# A helical minibinder against a GAF domain-containing protein

The starting design, a 74-residue minibinder, lay against its target, a GAF domain-containing protein, with its first and third helices. All structures and binding outcomes here came from computational prediction, and none was measured in an experiment.

Target sequence: MVKQVERLVETGNSRPAVLEQVCRLLHEAVDYYDWVGFYLVHPERERELVLGPYVGDPTEHTRIPFGRGICGQAAERGETFVVQDVSREQNYLACSLAVKSEIVVPIFKDGRIVGELDIDSHRLSPFTEADREYLERICELQGRLF

Starting design: QNFYSEEERELFRAIDRYADEVREEMRKAGGGGKGFREKIKKEIKRFLKRETKNMPGFYKPFYYYFLSIMKEFR

The predicted pose of the binder on its target:
């Protein structure tokens, strides 16, 4: 997985094309990754996340301010959020009743947040420490696209 | 510091300006009927096909951004 992402980053394709390919790779590789997408920090509105490439059902959360929802909180704090059961979250942006859990991993360039990987699952408590570790390494590689 | 290319920055600006135009059209039409909405969707698709041709991974997410704007109206 991590080596495959590294190869994609090295292709010289445009940033959104590589991000879309990573979404497909993750979505196909893990059966409980039901929605895989990226949110990008707006280049001129520095505390706004813009929906980027994704795989899965459409979402209404196409623009998310820092601090709002799991994605906004991850951006605000600059840290990974692992939410094994979204029904216990007060600050959660519901898109589908089928979504039960979410992991959000920030992407940094030169110490500044530039985006994040967002994965929804239809399973409760699906994300392991191994998931977190390899997703964080994948997002380190994604920083090279910025 | 800005980690986006000038082409990407221009794309985000064009998207935001067009979003304001779509909001105004929707507001003036009071949300419009089915025919009006289909016309607006066709115009959005044409705009995005042109603006994202060198960055195709942005087409789909930006299209849904415009659809979410249209849903703000009846």
């Amino acid at each position: 997985m991590v080596k495959q992402v590294e190869r994609l980053v090295e292709t010289g394709n445009s940033r959104p094309a590589v991000l879309e390919q990573v979404c497909r790779l993750l979505h196909e590789a893990v059966d409980y990754y039901d929605w895989v997408g990226f949110y990008l920090v707006h280049p001129e509105r520095e505390r706004e996340l813009v929906l980027g490439p994704y795989v899965g059902d459409p979402t209404e959360h196409t623009r998310i301010p820092f601090g709002r929802g799991i994605c906004g909180q991850a951006a605000e704090r600059g840290e990974t959020f692992v939410v094994q059961d979204v029904s216990r979250e007060q600050n959660y942006l519901a898109c589908s009743l089928a979504v039960k859990s979410e992991i959000v991993v920030p992407i940094f360039k030169d110490g500044r947040i530039v985006g994040e990987l967002d994965i929804d699952s239809h399973r409760l408590s699906p994300f392991t420490e191994a998931d977190r570790e390899y997703l964080e390494r994948i997002c380190e590689l994604q920083g090279r696209l910025f | 510091q800005n980690f986006y290319s000038e082409e990407e920055r221009e794309l985000f600006r064009a998207i935001d300006r067009y979003a304001d135009e779509v909001r105004e059209e929707m507001r003036k039409a009071g949300g419009g009927g089915k025919g009006f909405r289909e016309k607006i969707k066709k115009e959005i698709k044409r705009f995005l096909k042109r603006e994202t041709k060198n960055m195709p991974g942005f087409y789909k997410p930006f299209y849904y951004y415009f659809l979410s704007i249209m849903k703000e109206f009846r």

In the binder's N-terminal loop, Phe3 and Tyr4 rested around the target's Arg15 and Phe146. Helix 1 ran along the target's loop from His42 to Arg45, while helix 3 crossed the strand from Leu51 to Tyr54 and reached Glu60, Thr62 and Arg63. Each trial was compared with the parent sequence, the best design up to that point.

## Helix 1 and the target's Arg45 and Arg63

Trial 1 made the replacement D16S in helix 1, where Asp16 had hydrogen-bonded to the target's His42 and formed salt bridges with Arg45 and Arg63. It was predicted to be strongly deleterious. Ser16 only grazed Arg45, and the binder also lost Phe12's contact with the target's His42 and Ser68's hydrogen bond to Thr62. Serine was probably too small to stand in for aspartate among these polar side chains.

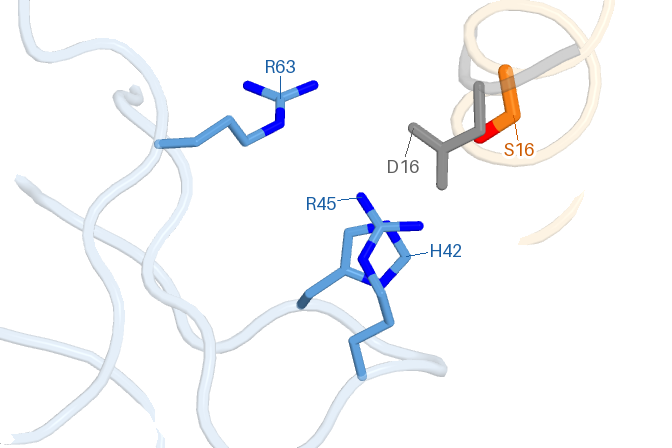
D16S beside the target's His42, Arg45 and Arg63, with the old side chain in gray, the new one in orange and target residues in blue. Only one of the repeated predictions is pictured each time, with dashes for its possible hydrogen bonds; a bond that most other predictions lack is treated as absent in the text.

Trial 2 paired D16E, at the same site, with N2P, at a loop position without lasting target contact. The pair was predicted to be neutral, and the parent stayed. Glu16 kept both salt bridges, although neither it nor the binder's Phe12 retained contact with the target's His42. Pro2 made no lasting contact either. The flexible arginines could apparently accommodate a longer acid.

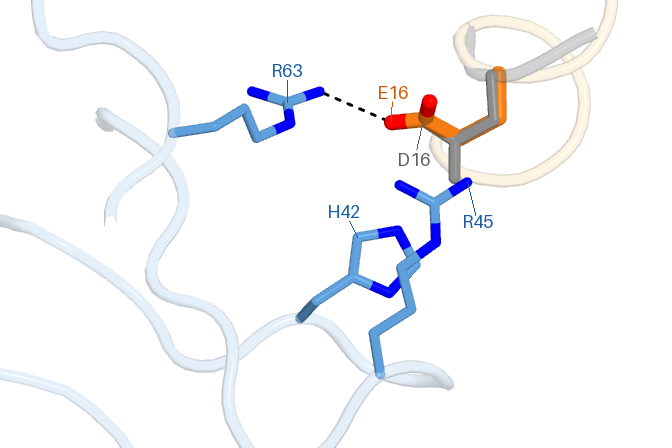
D16E with the target's His42, Arg45 and Arg63.

## The N-terminal loop and both contact helices

Trial 3 combined R9K in helix 1 with P61E in helix 3. Arg9 had leaned on the target's Pro43, and Pro61 on Leu51, Gly52 and Tyr54. The variant scored far below the parent. Lys9 scarcely reached Pro43, while Glu61 kept the proline's partners and added Pro53. The binder's Phe3 lost the target's Lys109 and Arg112, and Tyr4 lost Arg15. A charge against a largely nonpolar strand may have been costly, but the two replacements were not separated.

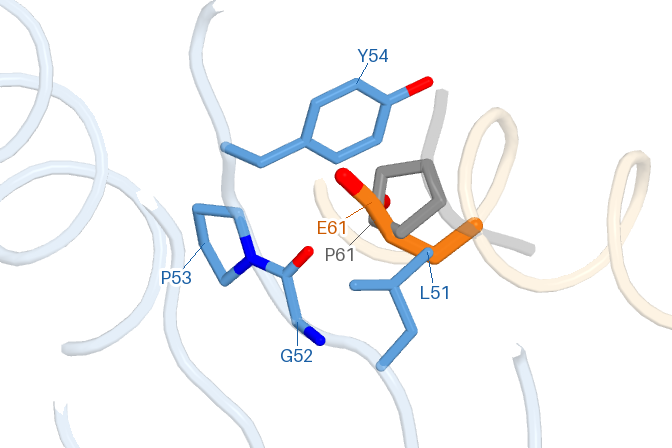
P61E against the target's Leu51, Gly52, Pro53 and Tyr54.

Trial 4 brought together F3L, R9Q, D16S and F58N. Phe3 had lain among the target's Lys109, Asp110, Arg112, Val114 and Phe146, with a backbone hydrogen bond to Arg15. Phe58, in helix 3, had covered the target's Pro16 and Leu40, and positions 9 and 16 had the contacts already described. The set was predicted to be very harmful, and the binder could not be placed reliably. D16S had been damaging alone, so the other replacements could not be judged.

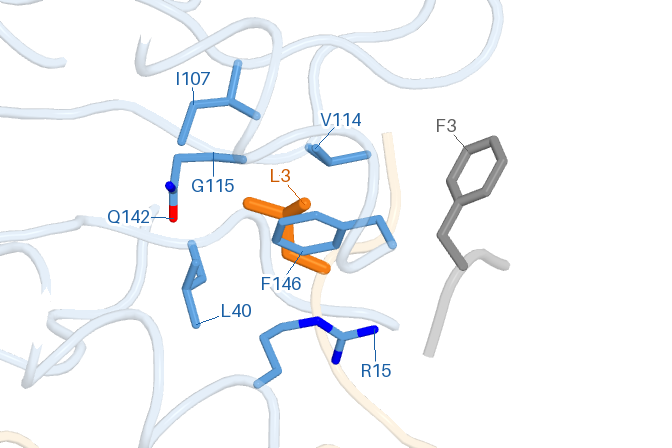
F3L, laid onto the parent's pose, near the target's Arg15, Leu40, Val114 and Phe146.

Trial 5 revisited positions 3, 9 and 16 with F3Y, R9K and D16N, and added G57S in helix 3, where Gly57 had only brushed the target's Pro16, Glu20 and Pro53. This variant scored far below the parent and had no dependable binding geometry. Several contact regions changed at once, leaving the cause unresolved.

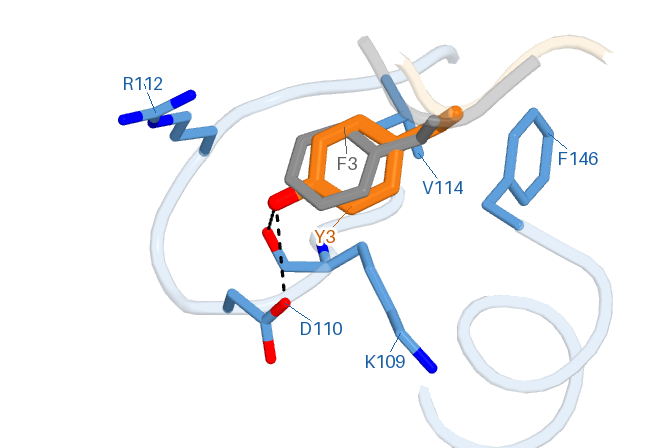
F3Y among the target's Lys109, Asp110, Arg112, Val114 and Phe146.

## Along helix 3

Trial 6 tested Y65F alone, removing the hydroxyl from a ring that lay against the target's Thr62 and Arg63. The replacement was predicted to be beneficial and entered the parent sequence. Phe65 kept the same partners, so the contacts alone did not explain the gain. The hydroxyl had made no evident hydrogen bond to the target, and its removal may have spared the cost of shielding a polar group from water.

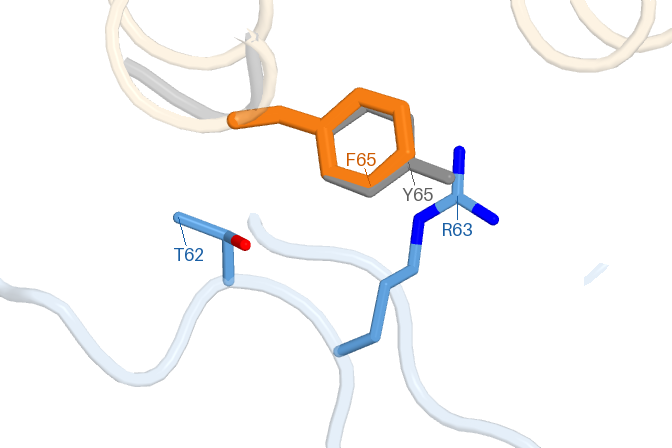
Y65F beside the target's Thr62 and Arg63.

Trial 7 joined I40L, at a helix 2 position without lasting target contact, to G57A, at the glycine that skimmed the target's Pro16, Glu20 and Pro53. The pair scored above the parent, and both were carried forward. Ala57 now sat firmly against those residues, while Leu40 stayed out of the interface. A methyl group can fill a small gap, and alanine favors a helix more than glycine does. Either effect could have helped, although a contribution from I40L could not be excluded.

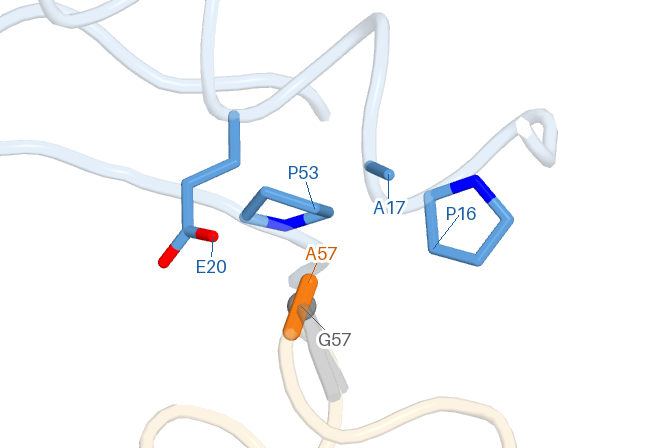
G57A near the target's Pro16, Ala17, Glu20 and Pro53.

Trial 8 introduced F3Y, K60R, F62I and S68Q. Phe3 still occupied its site by the target's Val114 and Phe146. In helix 3, Lys60 had lain against the target's Tyr54 and hydrogen-bonded to its backbone, Phe62 had grazed Val50 and Leu51, and Ser68 had hydrogen-bonded to Thr62. The combination was predicted to be severely deleterious, and no reliable pose emerged. F3Y was shared with trial 5, which made it a suspect, but it was never tested alone.

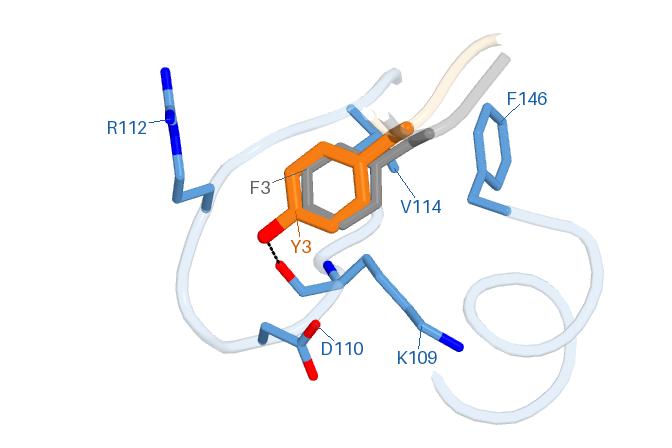
F3Y with the target's Lys109, Asp110, Arg112, Val114 and Phe146.

Trial 9 made the single replacement Y63F, at a helix 3 residue with no persistent target contact. It was predicted to be harmful. Phe63 did not engage the target either, yet the binder's Ala57 lost the target's Pro53, and Phe58 lost Gly52, a contact it had in the parent. The effect was presumably indirect, perhaps through the seating of the helix. The same chemical change had thus given opposite outcomes at positions 63 and 65.

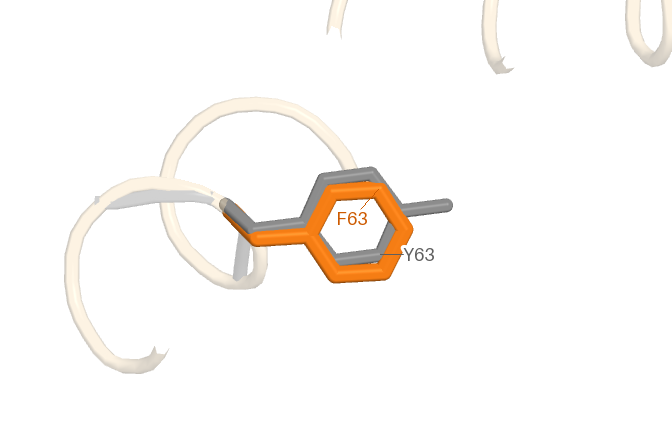
Y63F, with no target residue close enough to be drawn.

In trial 10, S68A removed the hydroxyl that hydrogen-bonded to the target's Thr62. The replacement was predicted to be harmless but brought no gain, and it was not kept. Ala68 made only glancing contact with the target's Glu60 and Thr62. The hydrogen bond seemed to be worth little, as is common where water can substitute for a partner.

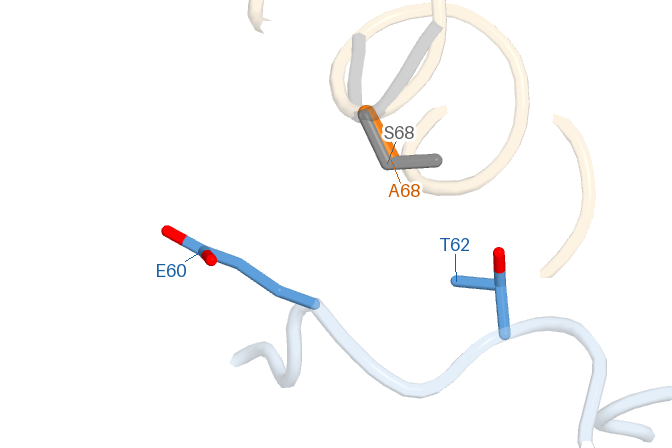
S68A beside the target's Glu60 and Thr62.

## The nonpolar contacts from the target's Pro16 to Arg63

Trial 11 combined Q1S, M55F, F58L and Y64A. Gln1 had brushed the target's Arg112, and Met55, in the loop before helix 3, had rested on Pro16. The binder's Phe58 had covered the target's Pro16, Leu40 and Gly52, and Tyr64 had met Pro58. The set was predicted to be helpful, and all four replacements joined the parent sequence.

Phe55 spread over the target's Ser14 and Pro16, while Leu58 kept only Pro16. Ser1 still brushed Arg112, and Ala64 lightly met Leu51, Tyr54, Thr59 and Thr62. The binder's Ser68 gained contact with the target's Glu60, and Ala57 lost Pro53. Aromatic rings stack well on proline, and smaller side chains at 58 and 64 may have let the helix settle, but no single replacement could be credited.

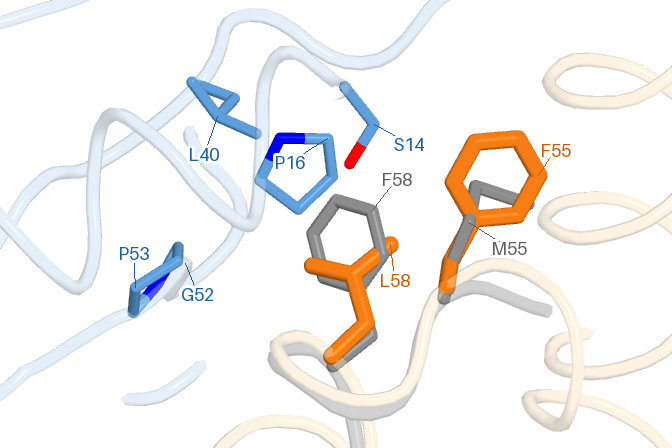
F58L and M55F near the target's Ser14, Pro16, Leu40, Gly52 and Pro53.

Trial 12 enlarged two rings in helix 3 with F62Y and F65W. Phe62 had just reached the target's Val50, and Phe65 had lain against Thr62 and Arg63. The variant scored below the parent. Trp65 kept the same partners, Tyr62 grazed the target's Val50 and Leu51, and the binder's Leu58 gained Pro53. These contacts did not account for the decline, though added bulk or polarity may have fitted poorly, in keeping with the earlier preference for phenylalanine over tyrosine at 65.

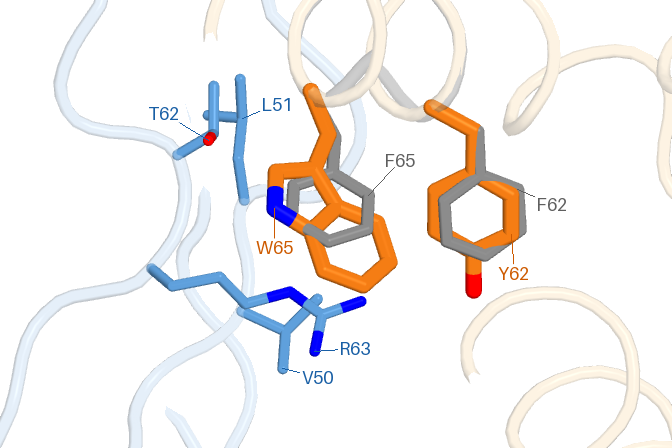
F65W and F62Y with the target's Val50, Leu51, Thr62 and Arg63.

## Tyr4 and the polar contacts of the helices

Trial 13 comprised Y4M, R13P, P61H and S68N. Tyr4 had nestled against the target's Arg15, Pro43 and Phe146 and hydrogen-bonded to the backbone of Val41. Arg13 had formed a salt bridge with the target's Glu44, Pro61 had sat on the Leu51 to Tyr54 strand, and Ser68 had met Glu60 and Thr62. The set was predicted to be highly deleterious, leaving the binder's position uncertain. A proline within helix 1 could have disrupted its backbone, although any of the replacements might have contributed.

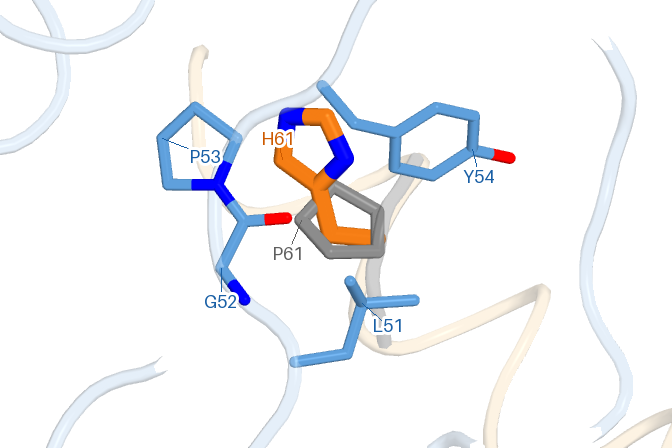
P61H against the target's Leu51, Gly52, Pro53 and Tyr54.

Trial 14 applied Y4D and D16G, removing the ring beside the target's Phe146 and the acid between Arg45 and Arg63. The variant scored far below the parent, and no trustworthy complex was obtained. Aspartate could not have covered the tyrosine's surface, and glycine offered no side chain while probably loosening helix 1.

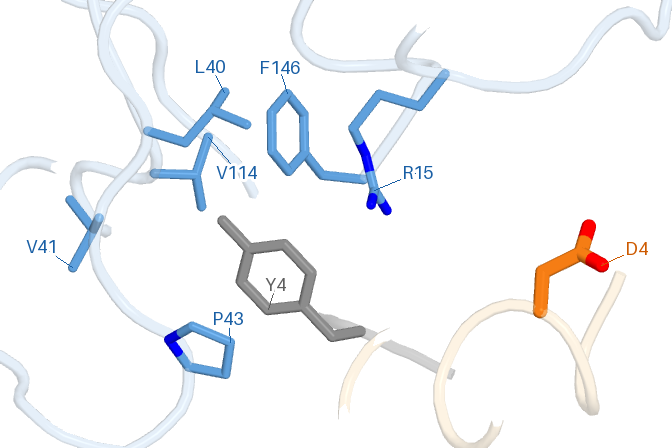
Y4D, laid onto the parent's pose, near the target's Arg15, Val41, Pro43 and Phe146.

Trial 15 paired D16N with K60R, changing the acid that bridged the target's arginines and the lysine that bonded to the backbone of its Tyr54. Together they were predicted to be neutral and were not adopted. Asn16 lost the salt bridges and the His42 bond, merely brushing Arg63. Arg60 kept the Tyr54 contacts and also bonded to the backbone of the target's Gly56. The binder's N-terminal loop shifted: Ser1 gained the target's Val41, Phe3 traded Lys109 and Arg112 for side-chain contact with Arg15 and Leu40, and Tyr4 lost Arg15. Arg60 may have offset a loss, or asparagine's similarity in size to aspartate may have sufficed. A charge at 16 was therefore not indispensable in this setting.

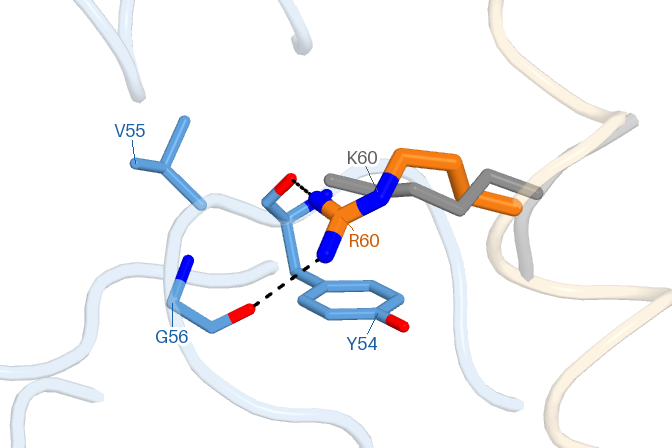
K60R beside the target's Tyr54, Val55 and Gly56.

Trial 16 combined Y4T, R13N, I15T and K60L. Tyr4 and Lys60 had bonded to the target's backbone at Val41 and Tyr54, Arg13 had paired with Glu44, and Ile15 in helix 1 had grazed Arg63. The combination was predicted to be harmful. Thr4 only skimmed the target's Arg15 and Pro43, Asn13 hardly reached Glu44, and Thr15 made no lasting contact. Leu60 still lay against Tyr54 but could not donate the side-chain hydrogen bond. The binder's Leu58 gained the target's Pro53, while Ser68 lost Glu60. The accumulated losses probably explained the decline.

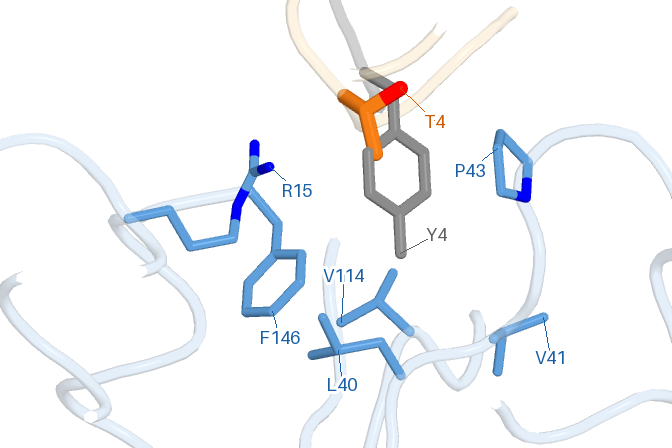
Y4T near the target's Arg15, Val41, Pro43 and Phe146.

## The interface as a whole

The best design came from trial 11 and carried Q1S, I40L, M55F, G57A, F58L, Y64A and Y65F. It scored far above the starting design, and its interface was predicted with confidence.

Final design: SNFYSEEERELFRAIDRYADEVREEMRKAGGGGKGFREKLKKEIKRFLKRETKNFPALYKPFYAFFLSIMKEFR

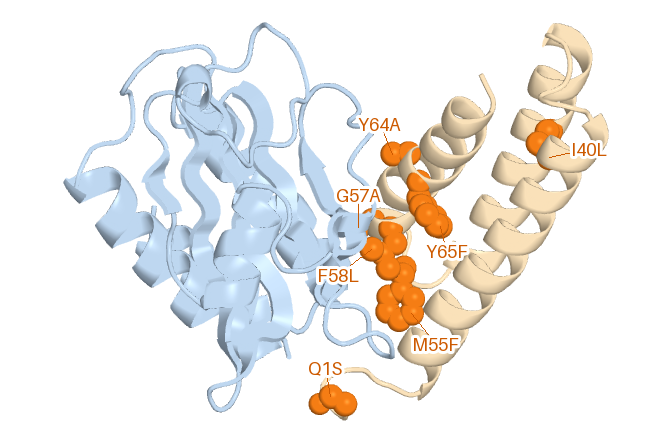
The final complex, with the target in pale blue, the binder in pale orange and side chains that differ from the start as orange spheres.

The predictions favored aromatic residues at binder positions 3 and 4, beside the target's Arg15 and Phe146, although neither was changed alone. Helix 1 retained Glu8 opposite the target's Arg15, Arg9 and Phe12 against Pro43, and Arg13 opposite Glu44. At 16, facing the target's Arg45 and Arg63, aspartate or glutamate served, and asparagine was tolerated alongside Arg60.

The gains came with nonpolar replacements in and around helix 3: Phe55, Ala57 and Leu58 around the target's Pro16, a small residue at 64, and phenylalanine at 65 against Thr62 and Arg63. The favored designs also kept Pro61 on the target's strand and a long hydrogen-bond donor at 60 for the backbone of Tyr54, while position 68 accepted serine or alanine.

The clearest replacements to avoid were serine at 16 and phenylalanine at 63, each predicted to be harmful alone. On the weaker evidence of combined replacements, the predictions also disfavored changing Phe3, Tyr4 or Pro61, putting proline or glycine into helix 1, and enlarging the rings at 62 and 65.